An antibody that approaches small ribosomal subunit protein bS20 from Myxococcia faces a chemical problem: the helical site is crowded with arginine and lysine. Their charged tips invite salt bridges, their long stems offer surface for packing, and burying any charge costs favourable contact with water.

The target sequence is: MANHKDALKRNRQNIKRRMRNRHYRTMMRNRIKKLRALIDAGDKAAAEAALPETVSMIQRVAQKGIIHKRQAARRVSRLSHAVNGMG

The starting antibody Fv is: VH: EVQLVQSGAEVKKPGDSLKISCKGSGYTFTKHSIGWVRQKPGKGLEWMGIIYPGNSVARYSPSSLGQVSISVDKSISTAYLQWSSLKASDTAMYYCARRLYDPKTGLVYEGFAYWGQGTLVTVSS VL: QSVLTQPPSVSAAPGQKVTISCSGSNSNIGEEDVSWYQQLPETAPKLLIYEDDERPSGIPDRFSGSKSGTSATLGITGLQTGDEADYYCGTNLYSTLSDVFGTGTKVTVL

Predicted starting complex, target first:
Amino acid sequence: MANHKDALKRNRQNIKRRMRNRHYRTMMRNRIKKLRALIDAGDKAAAEAALPETVSMIQRVAQKGIIHKRQAARRVSRLSHAVNGMG
Amino acid sequence: EVQLVQSGAEVKKPGDSLKISCKGSGYTFTKHSIGWVRQKPGKGLEWMGIIYPGNSVARYSPSSLGQVSISVDKSISTAYLQWSSLKASDTAMYYCARRLYDPKTGLVYEGFAYWGQGTLVTVSS
Amino acid sequence: QSVLTQPPSVSAAPGQKVTISCSGSNSNIGEEDVSWYQQLPETAPKLLIYEDDERPSGIPDRFSGSKSGTSATLGITGLQTGDEADYYCGTNLYSTLSDVFGTGTKVTVL
């Protein structure tokens, strides 16, 4: 039986991890939205320049277990297709 | 203090044009998107679209695309919602809204934290 | 055209707890943050909850949010007559990067 002090420590660490994971997920969303704004504006050069960093952030978030790998792959594929399809 | 102040109520007839406004203050207008949300009488909230004032690019819901125009005038920190030909089904309350922002982290959250007071548009024969 | 379904109404006596469900899909509630809004009669909506369970400054802790799978829940404890309003969930649609609101729930204080 785990003692009360170990349970309290584990709970505090879970709260910190949850908050950190939310921070990374929000960072990922904000970066995706910046890239999508460039795509919507038709600025292909800027979109191509931003794509690698956006993909890296999505993959890092998935590697941390914050989003499922299938979600990450879907987001990367759709963003890459959108940038490559710009005229 | 972030504020969104909308233009006054409108009574129109089908076929009329209309442009309603949403003036933002208390923040750097070009750094934050403005969403438009409508509420038909007795109905729920419906997202219509959003505009990014920095590049003046708008994105529309499927029901709003081709039906309304969303624009900004950055020089007066104002967003607009515009119809070329109103229909009776456009009778609704129209809100502008801005997302929650944390200046310490620079992060934008999806929740709409700031709302205009609403503009009632009545379109009747 | 909302993909987020809420019960049309809930009611309880003052001091009691109500919960409001918001049913969606993996692509909205499952993968994206849920927000909750209060709309008092004849007023603009007010943000109660963002990021599933966070309260903006000024929102009392008797309002709480939670999420499990593709369903989110707003809880209101210590129900007051001033809580009589319409409540909406909201989230982002992944495929269109558009916001969507739930169908709305009227809370009645008995």
């Amino acid at each position: 039986m785990a003692n009360h002090k170990d349970a309290l420590k584990r709970n505090r660490q879970n709260i910190k991890r949850r908050m950190r994971n939310r921070h990374y997920r929000t960072m990922m969303r904000n970066r995706i939205k910046k890239l999508r704004a460039l795509i919507d504006a038709g600025d292909k050069a800027a979109a191509e320049a931003a794509l690698p960093e956006t993909v890296s952030m999505i993959q890092r978030v998935a590697q941390k277990g914050i989003i499922h790998k299938r979600q990450a792959a879907r987001r990367v594929s759709r963003l890459s297709h959108a940038v490559n399809g710009m005229g | 203090e972030v504020q969104l102040v909308q233009s006054g109520a409108e009574v129109k007839k089908p076929g009329d044009s209309l442009k309603i406004s949403c003036k933002g203050s208390g923040y750097t207008f070009t750094k934050h998107s403005i969403g438009w949300v409508r509420q038909k009488p007795g109905k729920g909230l419906e997202w219509m679209g959003i505009i990014y004032p920095g590049n003046s690019v708008a994105r529309y819901s499927p029901s709003s695309l081709g039906q309304v125009s969303i624009s900004v005038d950055k020089s007066i920190s104002t967003a607009y919602l515009q119809w070329s030909s109103l229909k009776a089904s456009d009778t609704a309350m129209y809100y502008c809204a801005r997302r929650l922002y944390d200046p310490k982290t620079g992060l934008v959250y999806e929740g709409f934290a700031y709302w205009g007071q609403g503009t009632l548009v009545t379109v009747s024969s | 055209q909302s993909v987020l379904t809420q019960p049309p109404s809930v009611s309880a006596a003052p001091g009691q707890k109500v919960t409001i469900s918001c049913s969606g899909s993996n692509s909205n509630i499952g993968e994206e943050d849920v927000s909750w809004y209060q709309q008092l009669p004849e007023t603009a909506p007010k943000l109660l909850i963002y990021e599933d369970d966070e309260r903006p400054s000024g929102i009392p802790d008797r309002f709480s949010g939670s999420k499990s799978g593709t369903s989110a829940t707003l809880g209101i404890t210590g129900l007051q007559t001033g809580d009589e309003a319409d409540y909406y969930c909201g989230t982002n649609l992944y495929s269109t990067l558009s916001d969507v609101f739930g169908t709305g729930t009227k809370v009645t204080v008995l």

All structures and outcomes here are computed predictions, not measurements. Residues are numbered sequentially along each chain, with the antibody's marked heavy or light. Each step mutates the parent, the best design so far.

What comes of S to T at light position 98, a CDR-L3 residue with no lasting target contact? The variant is a poorer predicted binder. Threonine finds no partner either, and light E31 stops packing against target Q71. The contacts do not show why one methyl group should matter.

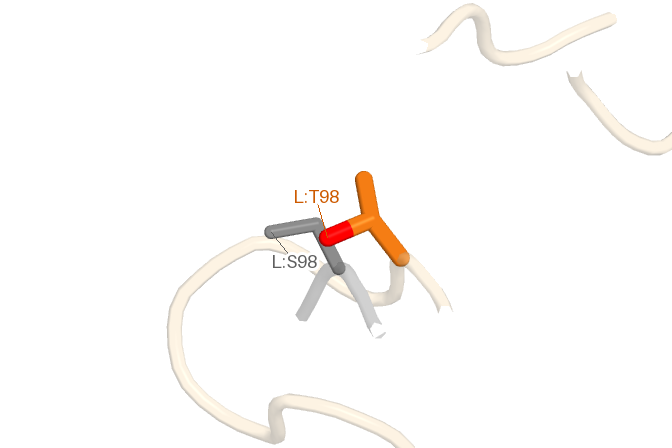
Light S to T at position 98, with old side chains gray, new ones orange and target residues blue in the close-ups, though none is near enough to draw here. The close-ups each come from a single predicted structure, whose polar contacts are dashed; the discussion ignores those that don't recur across predictions.

How does E to S at heavy position 110 fare, given this CDR-H3 glutamate's salt bridge to target K33? Predicted binding is about unchanged, and the parent stays. Serine makes no steady contact and the antibody docks differently, so this says little about the bridge's value in the original pose.

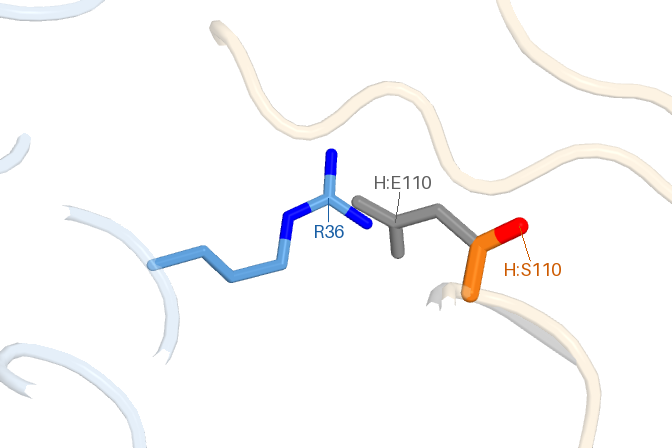
Heavy E to S at position 110, overlaid near target R36.

What about V to I at heavy position 108 together with Y to E at heavy 109? In CDR-H3, the valine's backbone hydrogen-bonds to target N30 and the tyrosine rests against target T26. The pair is predicted to be very harmful. No reliable pose emerges, and neither mutation can be blamed alone.

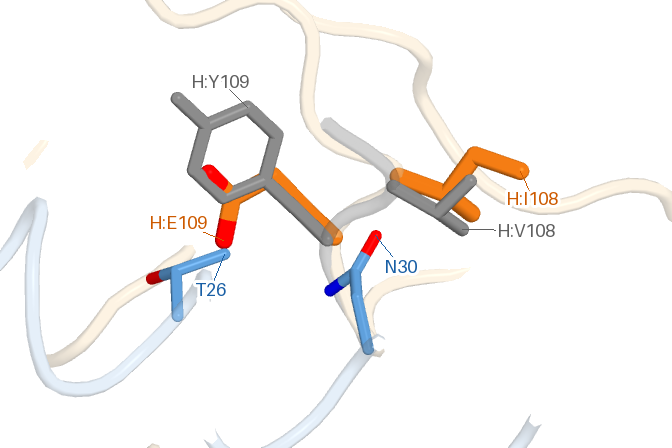
Heavy V to I at 108 and Y to E at 109, placed in the parent's pose beside target T26 and N30.

What happens with Y to T at heavy position 109 plus E to W at light 31? The tyrosine touches target T26; the CDR-L1 glutamate bridges to target R74, packs against Q71 and hydrogen-bonds to R29 through backbone. The modelled interface deteriorates sharply. In a different pose, threonine has no regular partner and tryptophan lies against target Q71 and R75. Either substitution could be responsible.

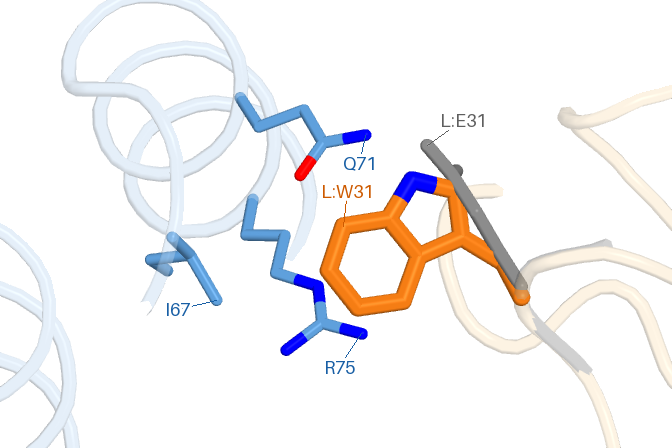
Light E to W at position 31, overlaid among target I67, Q71 and R75.

How do Y to N at heavy position 109 and Y to D at light 94, in CDR-L3, work together? These tyrosines lean on target T26 and R75 respectively. The result is a far poorer predicted binder, with no trustworthy pose. Two rings vanish at once, so their effects cannot be separated.

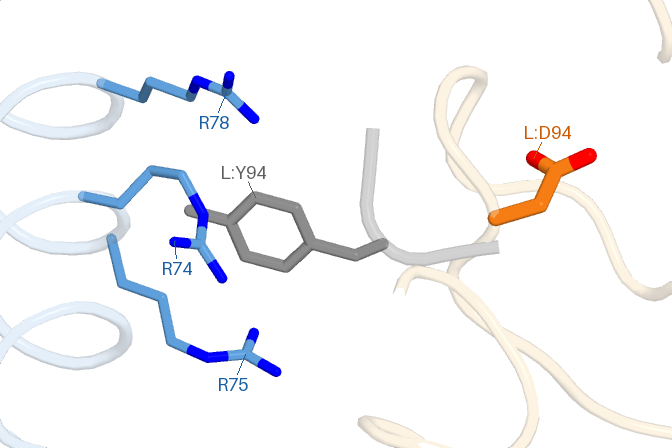
Light Y to D at position 94, placed in the parent's pose near target R74, R75 and R78.

What does E to Y at light position 31 do alone, where glutamate meets target R29, Q71 and R74? It is predicted to be very harmful. The pose shifts, and tyrosine keeps the R29 and Q71 contacts but has no charge for R74. That missing salt bridge is a likely cause.

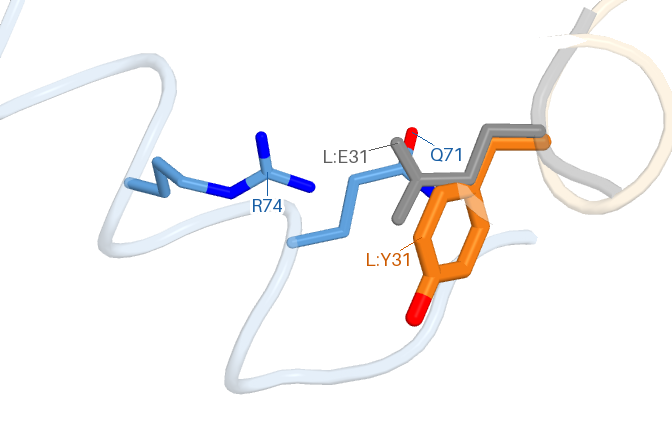
Light E to Y at position 31, with target Q71 and R74.

And Y to L at heavy position 109, the residue against target T26? The modelled interface deteriorates greatly. The antibody redocks, leaving leucine against target K33. Every replacement of this tyrosine has fared badly, now including one alone, suggesting that it supports the loop or pose more than its modest contact reveals.

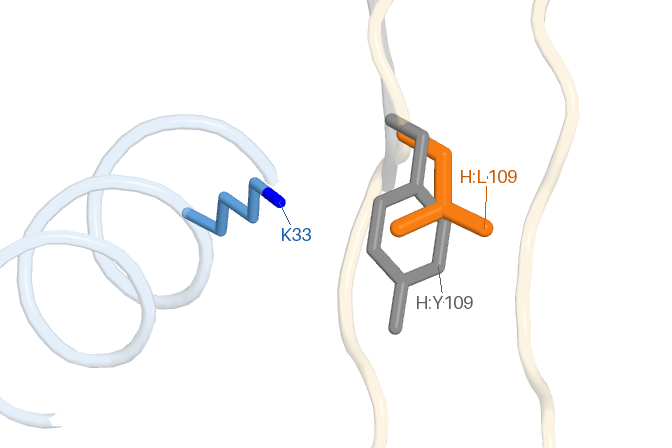
Heavy Y to L at position 109, overlaid beside target K33.

Where does E to V at light position 31, the partner of target R74, lead? It gives a poorer predicted binder. In a shifted pose, valine packs against target Q71 and makes a backbone hydrogen bond with R75. Like tyrosine and tryptophan, it cannot bridge to R74, which points to a need for charge.

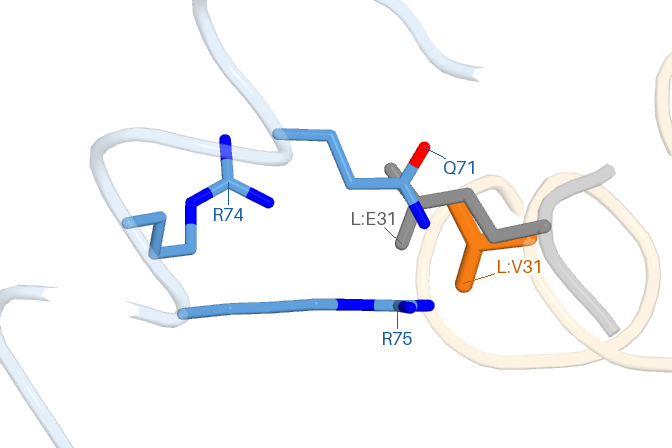
Light E to V at position 31, with target Q71, R74 and R75.

What follows from Y to E at light position 94 with L to F at light 97? These CDR-L3 residues sit against target R75 and R36 respectively. The modelled interface improves, and this variant becomes the parent. Glutamate forms a salt bridge with target R78, while phenylalanine packs against R36 and R78. Elsewhere, light E31 gains a backbone hydrogen bond to target R75, and light D53 loses its bridge to target R18. Added charge pairing and broader packing may both help, but neither is tested alone.

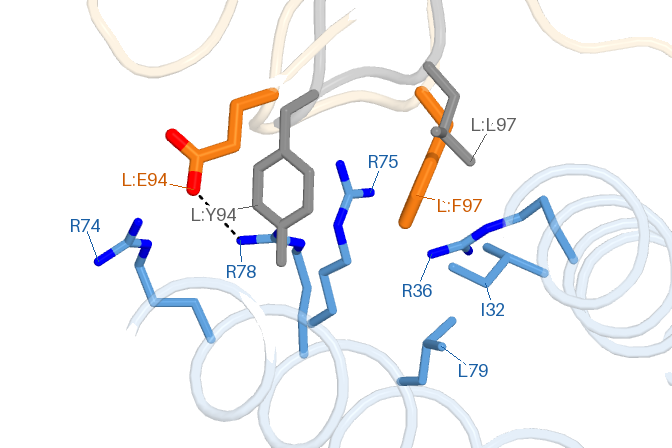
Light Y to E at 94 and L to F at 97, among target I32, R36, R74, R75, R78 and L79.

What is the effect of D to F at light position 33, where a CDR-L1 aspartate bridges to target R25 and R29? The variant is a better predicted binder and takes over as parent. The ring packs against target R22, R25 and R29, and heavy E110 picks up a bridge to R29, although a few contacts elsewhere lapse. A flat ring probably suits these clustered arginines, especially with another acid available to pair with R29.

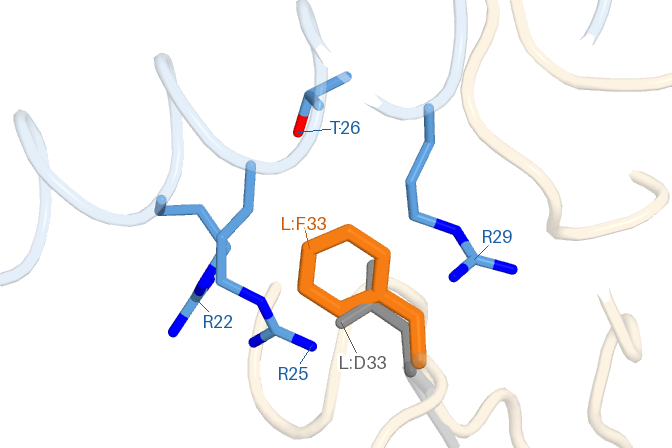
Light D to F at position 33, with target R22, R25, T26 and R29.

How about E to R at heavy position 110, which now bridges to target R29 and K33? Predicted binding falls steeply, and no dependable pose is found. Serine was tolerated in the earlier parent, so repulsion from the added positive charge may matter more than losing the acid.

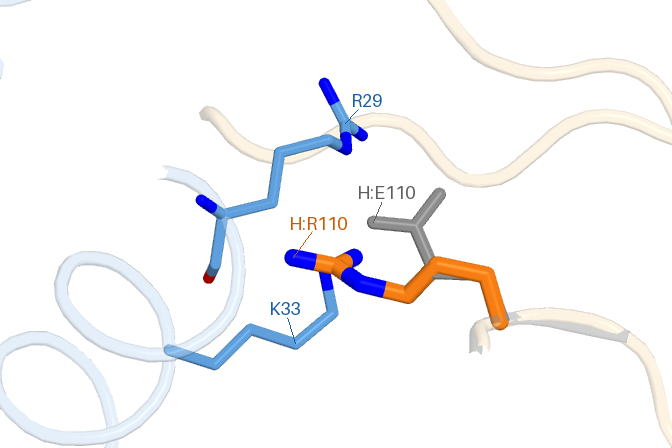
Heavy E to R at position 110, placed in the parent's pose by target R29 and K33.

What does F to Y at light position 33 change for the ring against target R22, R25 and R29? It is predicted to be harmless but no advance, so phenylalanine stays. Tyrosine keeps that packing and adds hydrogen bonds to target T26 and the R22 backbone. These may merely repay the water its hydroxyl gives up.

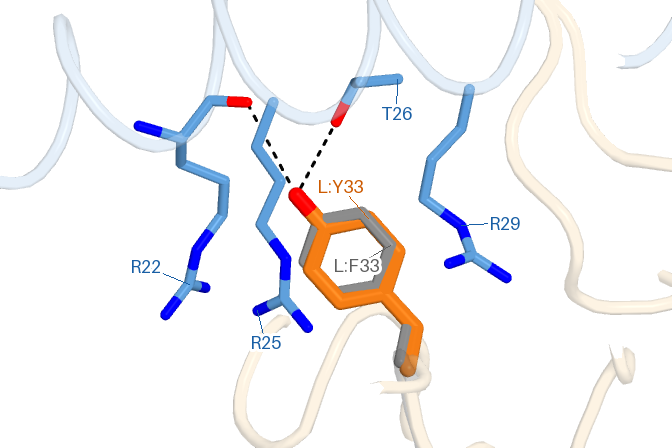
Light F to Y at position 33, with target R22, R25, T26 and R29.

How does CDR-L2 respond to E to S at light position 51 and D to E at light 53? Both acids contact target R22, and the first also hydrogen-bonds to T26. The modelled interface holds roughly level, and the parent remains. Serine only grazes R22, while the longer glutamate bridges to both R18 and R22. Heavy E110 loses its R29 bridge, so gains and losses may cancel.

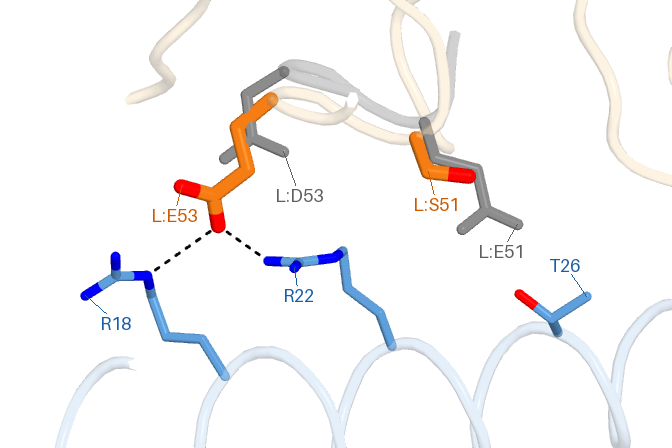
Light E to S at 51 and D to E at 53, near target R18, R22 and T26.

What of N to S at light position 26, a CDR-L1 residue that just brushes target R74? The prediction hardly moves, and the mutation is not kept. Serine has no consistent contact, as fits a peripheral position.

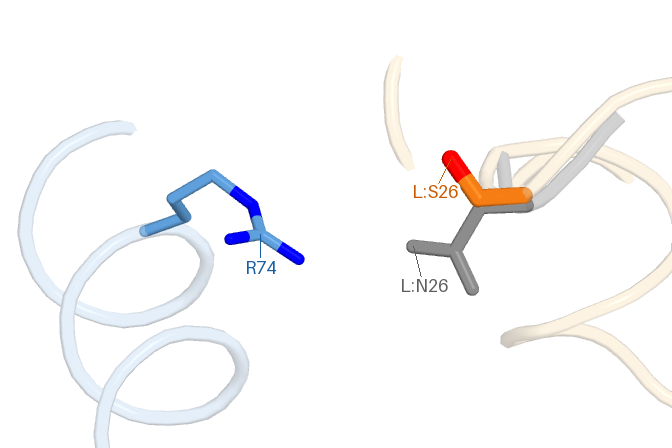
Light N to S at position 26, near target R74.

What results from R to Y at heavy position 59 with V to L at heavy 108? The CDR-H2 arginine bridges to target D40 but lies near the like-charged R36; the valine's backbone bonds to target N30. Together they are predicted to be harmful. Leucine preserves the backbone bond, and tyrosine packs and hydrogen-bonds with D40. Losing the salt bridge may outweigh any relief from repulsion, though leucine could contribute.

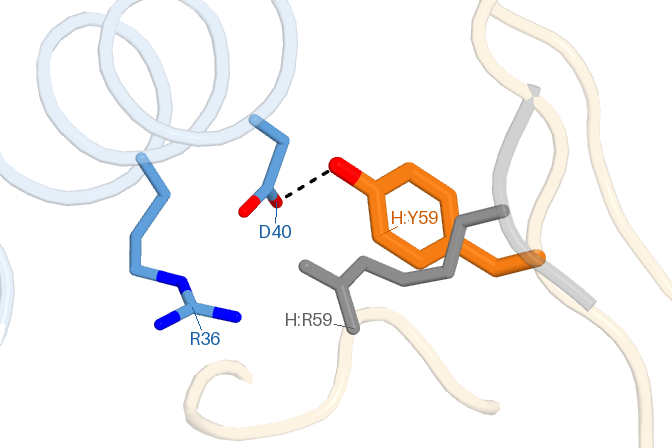
Heavy R to Y at position 59, with target R36 and D40.

And R to F at heavy position 59 with E to D at light 94? The arginine pairs with target D40; the glutamate, in this parent, bridges to target R75 and R78 and touches I32. The modelled interface deteriorates severely. The pose shifts and neither newcomer holds a contact. Phenylalanine lacks charge and aspartate may lack reach, but their shares are unknown.

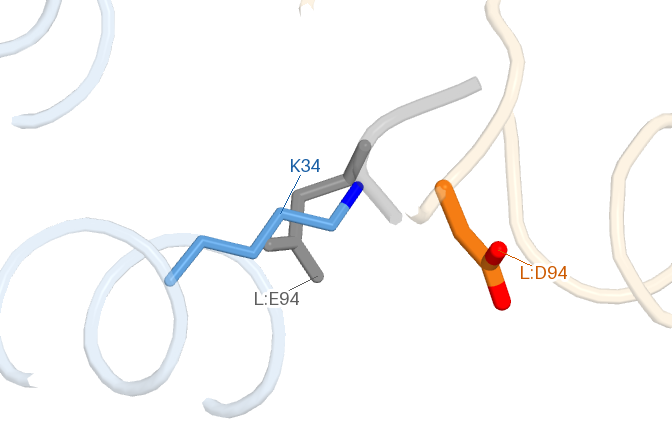
Light E to D at position 94, overlaid near target K34.

What does N to F at heavy position 55 bring, where CDR-H2 skims target A37 and A41? The mutation is predicted to be neutral and is set aside. Phenylalanine packs against target A37 and L38; the contacts do not explain why this brings no gain.

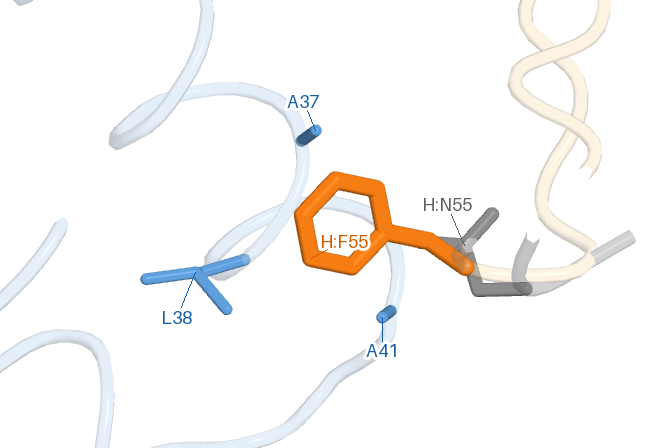
Heavy N to F at position 55, with target A37, L38 and A41.

How do N to K at light position 92 and E to F at light 94 fare? The CDR-L3 asparagine hydrogen-bonds with target R29 and K33, and the glutamate pairs with R75 and R78. This is a much poorer predicted binder. The antibody docks differently, with lysine bridging to target E53 and phenylalanine against target N30, R31 and K34. Making the loop more positive plausibly disfavours the original site, though neither mutation is isolated.

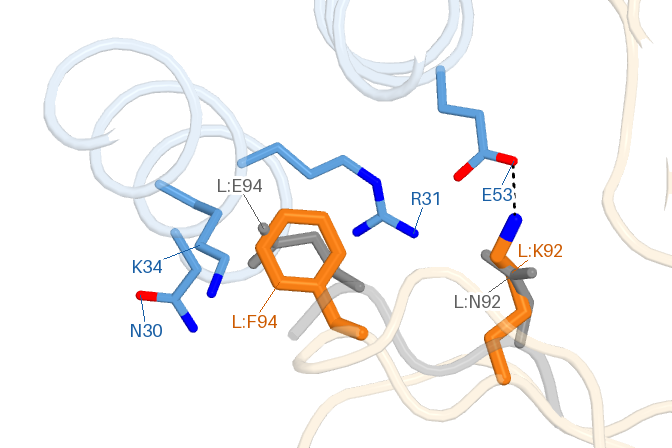
Light N to K at 92 and E to F at 94, overlaid with target N30, R31, K34 and E53.

The best design carries three light mutations: D to F at position 33, Y to E at 94 and L to F at 97. It is a far better predicted binder than the start, with a confidently modelled interface.

Its sequence is: VH: EVQLVQSGAEVKKPGDSLKISCKGSGYTFTKHSIGWVRQKPGKGLEWMGIIYPGNSVARYSPSSLGQVSISVDKSISTAYLQWSSLKASDTAMYYCARRLYDPKTGLVYEGFAYWGQGTLVTVSS VL: QSVLTQPPSVSAAPGQKVTISCSGSNSNIGEEFVSWYQQLPETAPKLLIYEDDERPSGIPDRFSGSKSGTSATLGITGLQTGDEADYYCGTNLESTFSDVFGTGTKVTVL

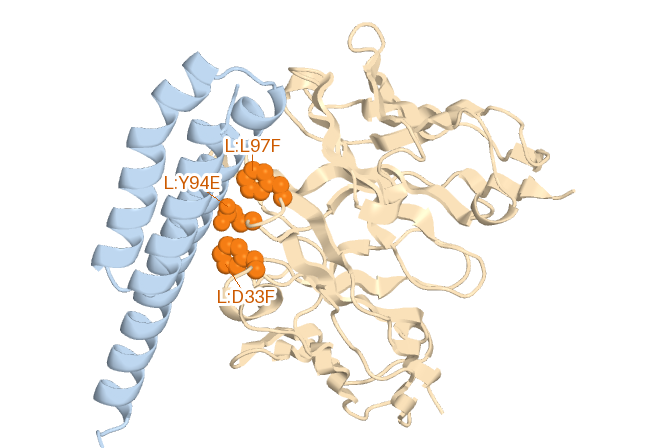
The final complex, with target pale blue, binder pale orange and mutated side chains as orange spheres.

The predictions favor a mix of acids and rings for this target. Light 31 wants glutamate for target R74. Glutamate at light 94, facing R75 and R78, is favored alongside phenylalanine at light 97 against I32 and R36. Light 33 prefers phenylalanine or tyrosine to aspartate across R22, R25 and R29, and heavy 109 wants its tyrosine at T26. Heavy E110 pairs with target R29 and K33, and heavy R59 appears worth keeping for D40. The modelled results argue against adding positive charge opposite the basic residues, neutralising light 31, or expecting every extra contact at light 33 or heavy 55 to pay.